# Substitutions in a nanobody against a Phaeomonas parva glutaredoxin domain-containing protein

The starting design was a 115-residue nanobody modelled against a glutaredoxin domain-containing protein from Phaeomonas parva.

Target: MAEEETKVAAEAAGAAEEQAKGKCILLVSSTPHTQAHEKHTARGRAVLQARKIVYEEVDGANEENRELRNELFAISGKRGLYPQFFIAYGGHYFFAGDWEKIESLNEMVELDEATIASIKSADPDFLTLDELFGTCERAA

Starting nanobody: QVQLQESGGGLVQAGGSLRLSCAASGSVPSNYFMTWYRQAPGKQREWVATMLNQVNIIYASSVEGRFTLSRDNAKNTVYLQMNSLKPEDTAVYYCNLLERYGQYWGQGTQVTVSS

This is the structural model for those sequences.
Amino acid sequence: MAEEETKVAAEAAGAAEEQAKGKCILLVSSTPHTQAHEKHTARGRAVLQARKIVYEEVDGANEENRELRNELFAISGKRGLYPQFFIAYGGHYFFAGDWEKIESLNEMVELDEATIASIKSADPDFLTLDELFGTCERAA
Amino acid sequence: QVQLQESGGGLVQAGGSLRLSCAASGSVPSNYFMTWYRQAPGKQREWVATMLNQVNIIYASSVEGRFTLSRDNAKNTVYLQMNSLKPEDTAVYYCNLLERYGQYWGQGTQVTVSS
């Protein structure tokens, strides 16, 4: 695992020298467990589209995605919950947030700079929605 | 538009520690991937660690548990704390900033670990 992972990471790092952007991954289920998952997934698509964030869907209900889905669940620690948002870069996946986090950030889009600065003062890890996905490709 | 400056390299005995810094200046974006790479003579460049933010950090298995990335957003500086250094860690260490419109490289800082 270590040597193969290191080699894969080195190859991805070489690609990163030429690559311009992270890729947003939206983990969804075409057979949603609840109506809430279905509604939140539709809303999540709308949020990404409104911010012009280019994204790829991974359907967790598709058996071809079983290994990737399980990897994404392990990264987030949120098994069986949909939707979830990730950023792919350098051969790795980074957990951006679950529905609750993304909806909360989306509700803050209209806040002014002073209010955002106050939030960041209290929470140094805080990122706005645009900042969280700031490495991702945007649609024209 | 972004300039990166590494510092903190040097000579250290095996088992020792060093803290590398990567300071970004210019039009630094609010969010970016910061990646450390290293390259030993005669070897290919090796990925060391990548940071999106304080809670999204991934390390190469060869350094996990020994190296720690952190970020000081007020100073636009990312730190690589390197503990329990081994001779195999000897290399030139480079930082890389990737953002929406491009990527930027530092000049590198030499780390030499004597056995």

Numbering is sequential along each chain and follows no antibody scheme. All structures and changes in binding were computed, and none was confirmed by measurement.

The binder covered a largely aromatic patch on the target's strands (Ile87, Tyr89, His92 and Phe94) with its own Phe33, Trp47, Thr50, Asn56, Ile58 and Leu98. Its CDR1 residues Ser30 and Asn31 met target Glu131, while framework Arg45 formed a salt bridge with target Glu17.

## L52E+E99Q

When introduced into this binder, L52E+E99Q impaired predicted binding. Leu52 in CDR2 had grazed target Ile87, and Glu99 in CDR3 had no consistent partner. The mutant could not be placed reliably. A carboxylate may be unwelcome beside the hydrophobic patch, but neither substitution was tested alone.

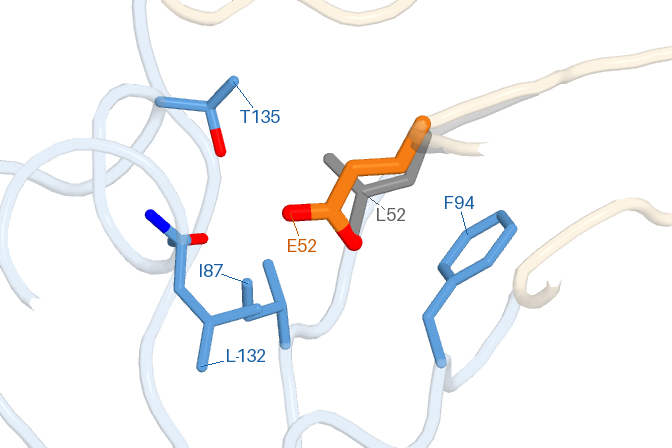
L52E is overlaid on the earlier pose near target Ile87 and Phe94, with the old side chain gray, the new one orange and target residues blue. These views use one predicted model apiece and draw its polar contacts as dashes; the discussion ignores those that don't recur across predictions.

## N56I

The N56I mutant was predicted to bind less strongly than the running best, still the starting design. Asn56 in CDR2 had rested against target Phe94 and hydrogen-bonded to the backbone of target Phe95. An isoleucine side chain cannot make that bond and may crowd the strand, although no dependable pose was available to confirm this.

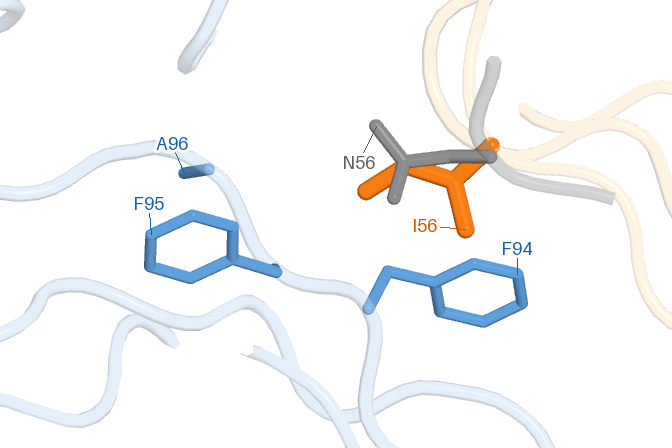
N56I is overlaid on the earlier pose beside target Phe94, Phe95 and Ala96.

## N56D

In the N56D mutant, computed recognition of the target was poorer than in the running best. Aspartate resembles asparagine in shape but is charged and lacks its hydrogen-bond donor, which may suit the backbone of target Phe95 poorly. The mutant's placement was uncertain, and the starting design was retained.

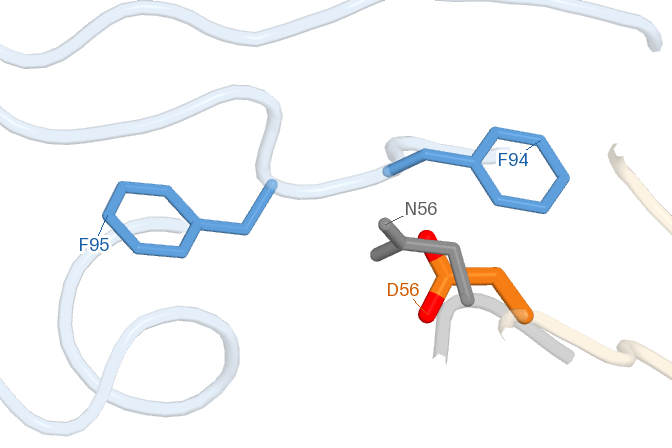
N56D is shown with target Phe94 and Phe95.

## L98W

Introducing L98W into CDR3 weakened modelled binding. Leucine had lain against target Ala20 and Tyr89. The much larger indole may not have fitted there, but the mutant gave no trustworthy pose in which to check.

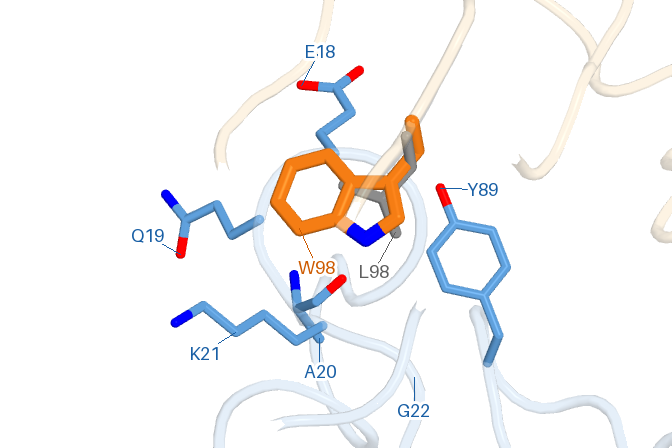
L98W is shown with target Glu18 through Gly22 and Tyr89.

## N56G

The N56G mutant was predicted to bind more strongly than the running best and replaced it. Glycine gave up the hydrogen bond to target Phe95 and only brushed target Phe94, but the binder shifted. Its Asn31 gained a hydrogen bond to the backbone of target Leu132, its Leu52 settled against target Ile87, and its Phe33 exchanged contact with Ile87 for target Gly22. Removing the side chain probably allowed a better overall fit.

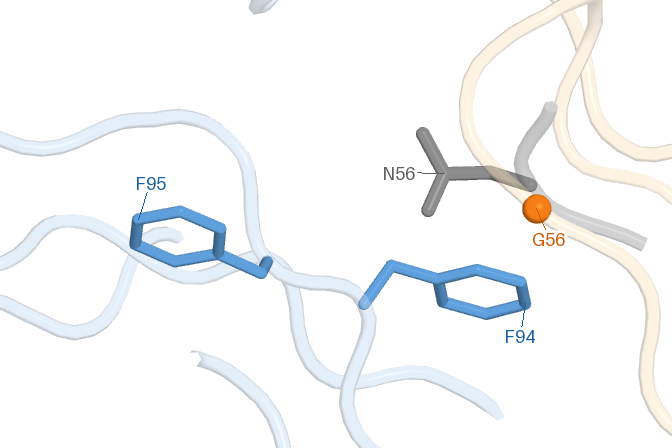
N56G is shown beside target Phe94 and Phe95.

## Y32K+G56R

With Y32K+G56R, predicted recognition was far poorer than in the running best. Binder Tyr32 and Gly56 had made only glancing contact with target Thr135 and Phe94, respectively, and no reliable pose emerged for the mutant. Arginine may have undone the fit that glycine permitted, though its effect cannot be separated from that of the lysine.

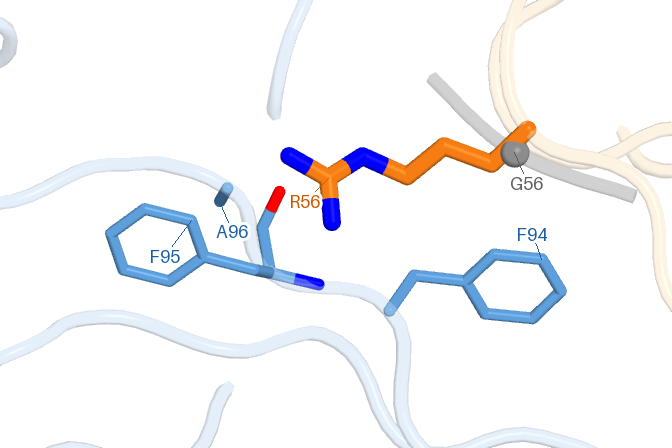
G56R is overlaid on the earlier pose near target Phe94, Phe95 and Ala96.

## S30A+R100K

When introduced together, S30A+R100K had essentially no effect on predicted binding, and the pair was not kept. Binder Ala30 lay against target Glu131 as serine had. Binder Arg100 had contacted target Thr135, Cys136 and the like-charged Arg138, whereas lysine, still positive, only skimmed target Lys21, Gly134 and Arg138. New contacts elsewhere, including a hydrogen bond from binder Gln54 to the backbone of target Pro124, may have offset the lost packing.

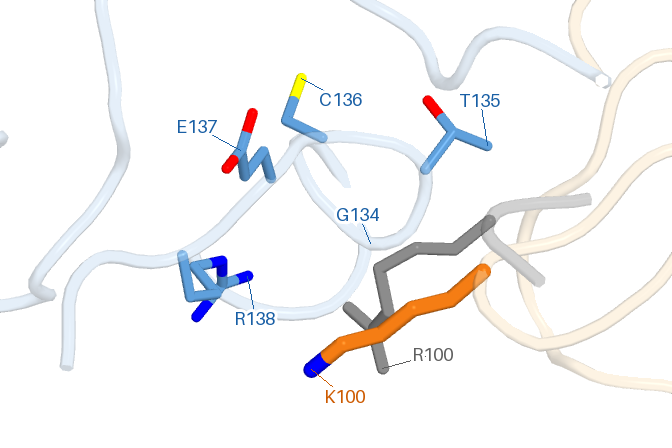
R100K is shown with target Gly134 through Arg138.

## I58K

The I58K mutant bound more strongly than the running best in the predictions and was carried forward with N56G. In CDR2, lysine preserved the packing against target His92 and Phe94 and added a hydrogen bond to the backbone of target Tyr93. Its methylene chain apparently stood in for isoleucine while its amine reached a polar partner.

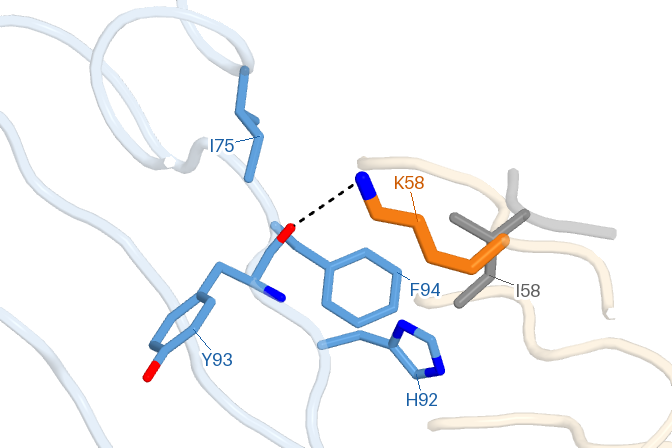
I58K is shown with target Ile75, His92, Tyr93 and Phe94.

## L52F

In the L52F mutant, modelled recognition was far poorer than in the running best. Phenylalanine contacted target Ile87 and Phe94, as leucine had. However, binder Lys58 lost its hydrogen bond to target Tyr93, and binder Phe33 lost contact with target Gly22. The larger ring may have disturbed its neighbours at a cost that new peripheral contacts did not repay.

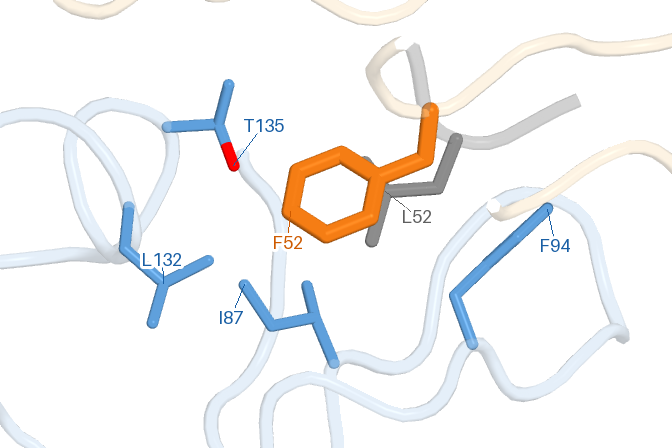
L52F is shown among target Ile87, Phe94, Leu132 and Thr135.

## Y32F+T50A

Introducing Y32F+T50A greatly impaired predicted binding and left the pose unresolved. Both substitutions removed a hydroxyl group. Binder Tyr32 had scarcely reached target Thr135, whereas binder Thr50 had pressed against target Tyr89. Lost packing at position 50 is a plausible cause, but neither change was isolated.

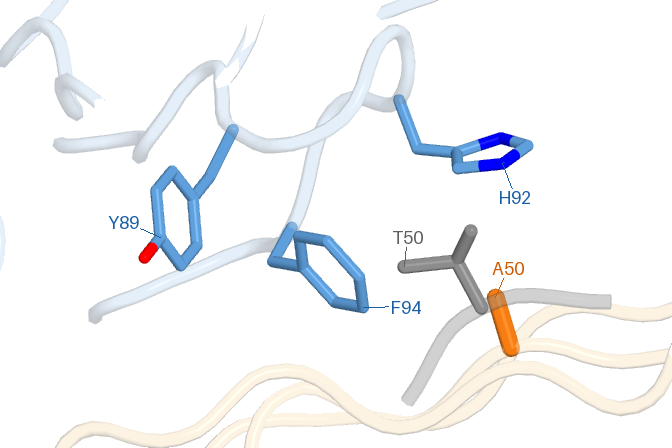
T50A is shown with target Tyr89, His92 and Phe94.

## L98Y

The L98Y mutant was computed to bind more strongly than the running best and took its place. Tyrosine kept leucine's contacts with target Ala20 and Tyr89, reached target Lys21 and hydrogen-bonded to the backbone of target Gly22. Binder Phe33 and Thr50 lost contact with target Gly22 and Tyr89, respectively. A single ring with a polar tip seems to suit this site better than tryptophan, although that residue was tried in an earlier background.

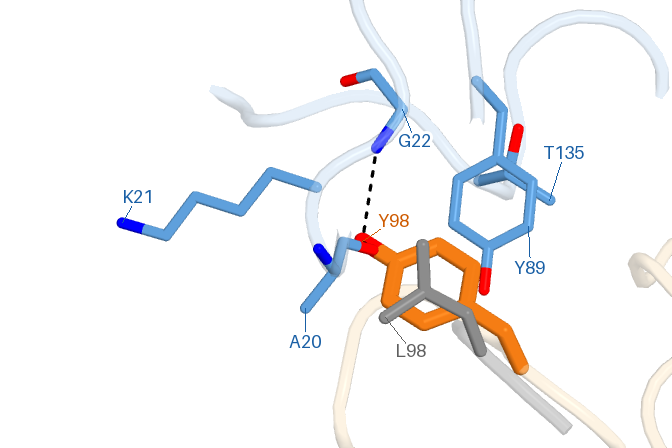
L98Y is shown with target Ala20, Lys21, Gly22 and Tyr89.

## K58R

With K58R, predicted recognition was poorer than in the running best, so lysine stayed. Arginine retained the packing against target His92 and Phe94 and the bond to target Tyr93, and also reached target Ile75. Binder Thr50 regained contact with target Tyr89. These contacts do not explain the decline.

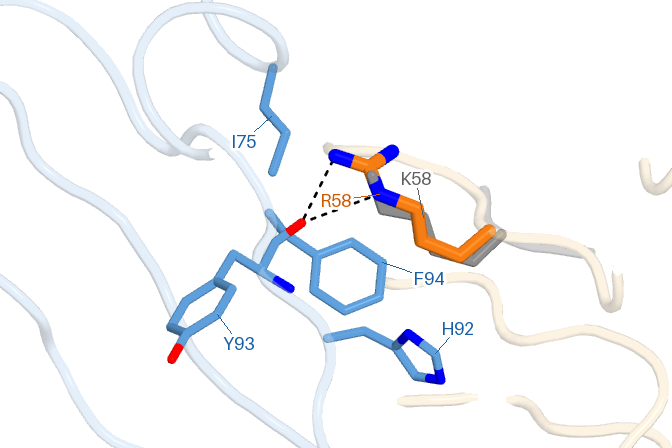
K58R is shown beside target Ile75, His92, Tyr93 and Phe94.

## G56I

When introduced into the running best, G56I severely weakened computed binding. Isoleucine made fuller contact with target Phe94, but the pose moved. Binder Ser30 left target Glu131, and binder Asn31 lost its hydrogen bonds to the backbone of target Glu131 and Leu132. New contacts, including a bond from binder Asn53 to the Glu131 backbone, evidently did not compensate. Bulk at position 56 appeared to displace CDR1.

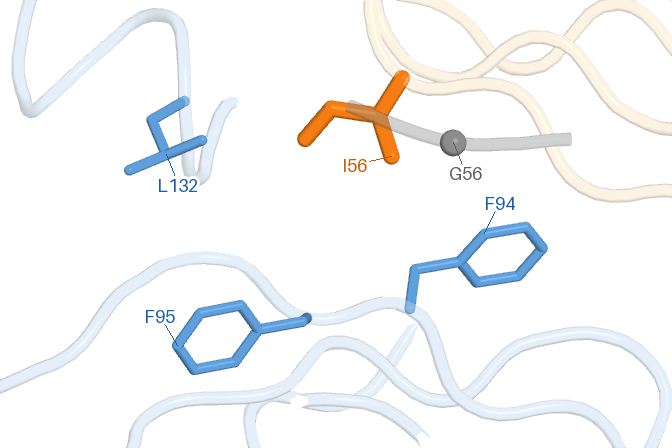
G56I is shown with target Phe94, Phe95 and Leu132.

## N31H

The N31H mutant was expected to bind less strongly than the running best. Asparagine had hydrogen-bonded to the backbone of both target Glu131 and Leu132. Histidine lay against these residues and target Leu127 but kept only the Leu132 bond, suggesting that the compact amide matched this backbone better.

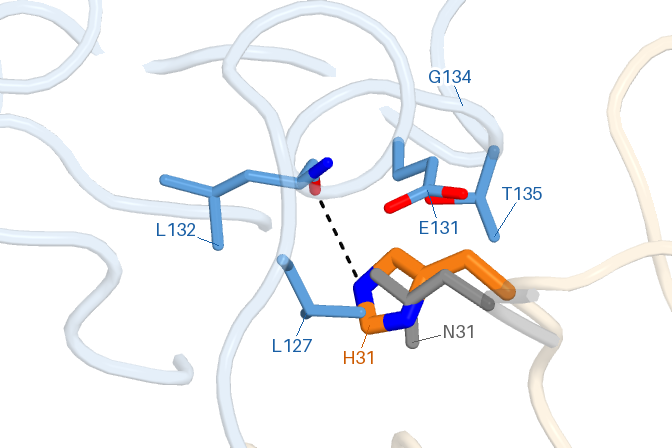
N31H is shown with target Leu127, Glu131 and Leu132.

## R100G+Q103H

In the R100G+Q103H mutant, predicted recognition improved over the running best, and both CDR3 substitutions were kept. Glycine only grazed target Gly134 and Thr135, giving up packing but removing a positive charge near target Arg138. Binder Gln103 had hardly reached target Ala16 and Glu17. Histidine nestled against target Glu17, Glu18, Ala20 and Tyr89 and hydrogen-bonded to the backbone of Glu17 and Ala20, while binder Tyr98 lost its bond to target Gly22. Reduced repulsion, the new histidine contacts or both could account for the gain.

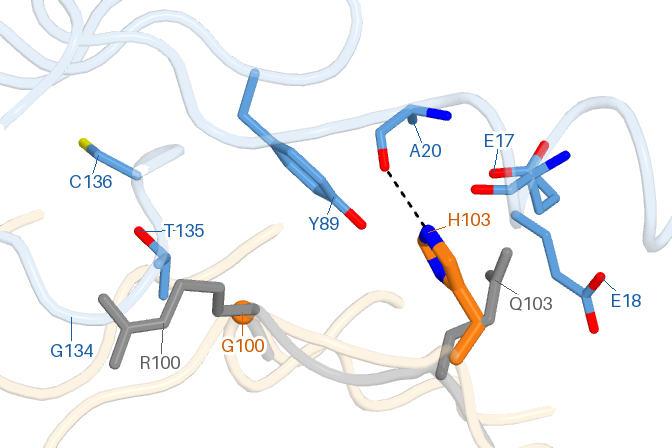
R100G+Q103H is shown with target Glu17, Glu18, Ala20, Tyr89 and Gly134 through Cys136.

## N56G+I58K+L98Y+R100G+Q103H

The best design overall carried these five substitutions. It was predicted to bind far better than the starting design, and its interface was modelled with confidence.

Final nanobody: QVQLQESGGGLVQAGGSLRLSCAASGSVPSNYFMTWYRQAPGKQREWVATMLNQVGIKYASSVEGRFTLSRDNAKNTVYLQMNSLKPEDTAVYYCNLYEGYGHYWGQGTQVTVSS

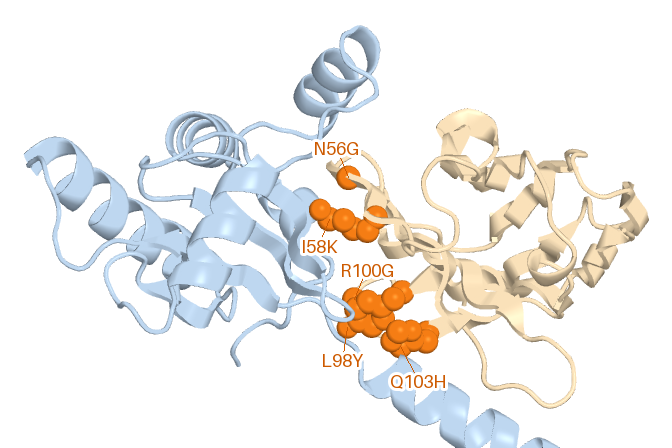
The final complex is shown with the target pale blue, the binder pale orange and the side chains that differ from the start as orange spheres.

The predictions favored a binder that covered target Ile87, Tyr89, His92 and Phe94 with the largely hydrophobic surface of its Phe33, Trp47, Thr50 and Leu52. Around that core, they favored side chains able to hydrogen-bond to the target's backbone: asparagine at binder position 31 and lysine at 58. Tyrosine suited position 98, and glycine was best at 56, probably because it left room for the rest to fit. Histidine at 103 and glycine at 100 were supported only as a pair.

The predictions argued against isoleucine or aspartate at 56, phenylalanine at 52, tryptophan at 98, arginine at 58 and histidine at 31, as well as the pairs L52E+E99Q, Y32K+G56R and Y32F+T50A. Added bulk was a poor trade when it cost the backbone hydrogen bonds made by binder Asn31 or Lys58.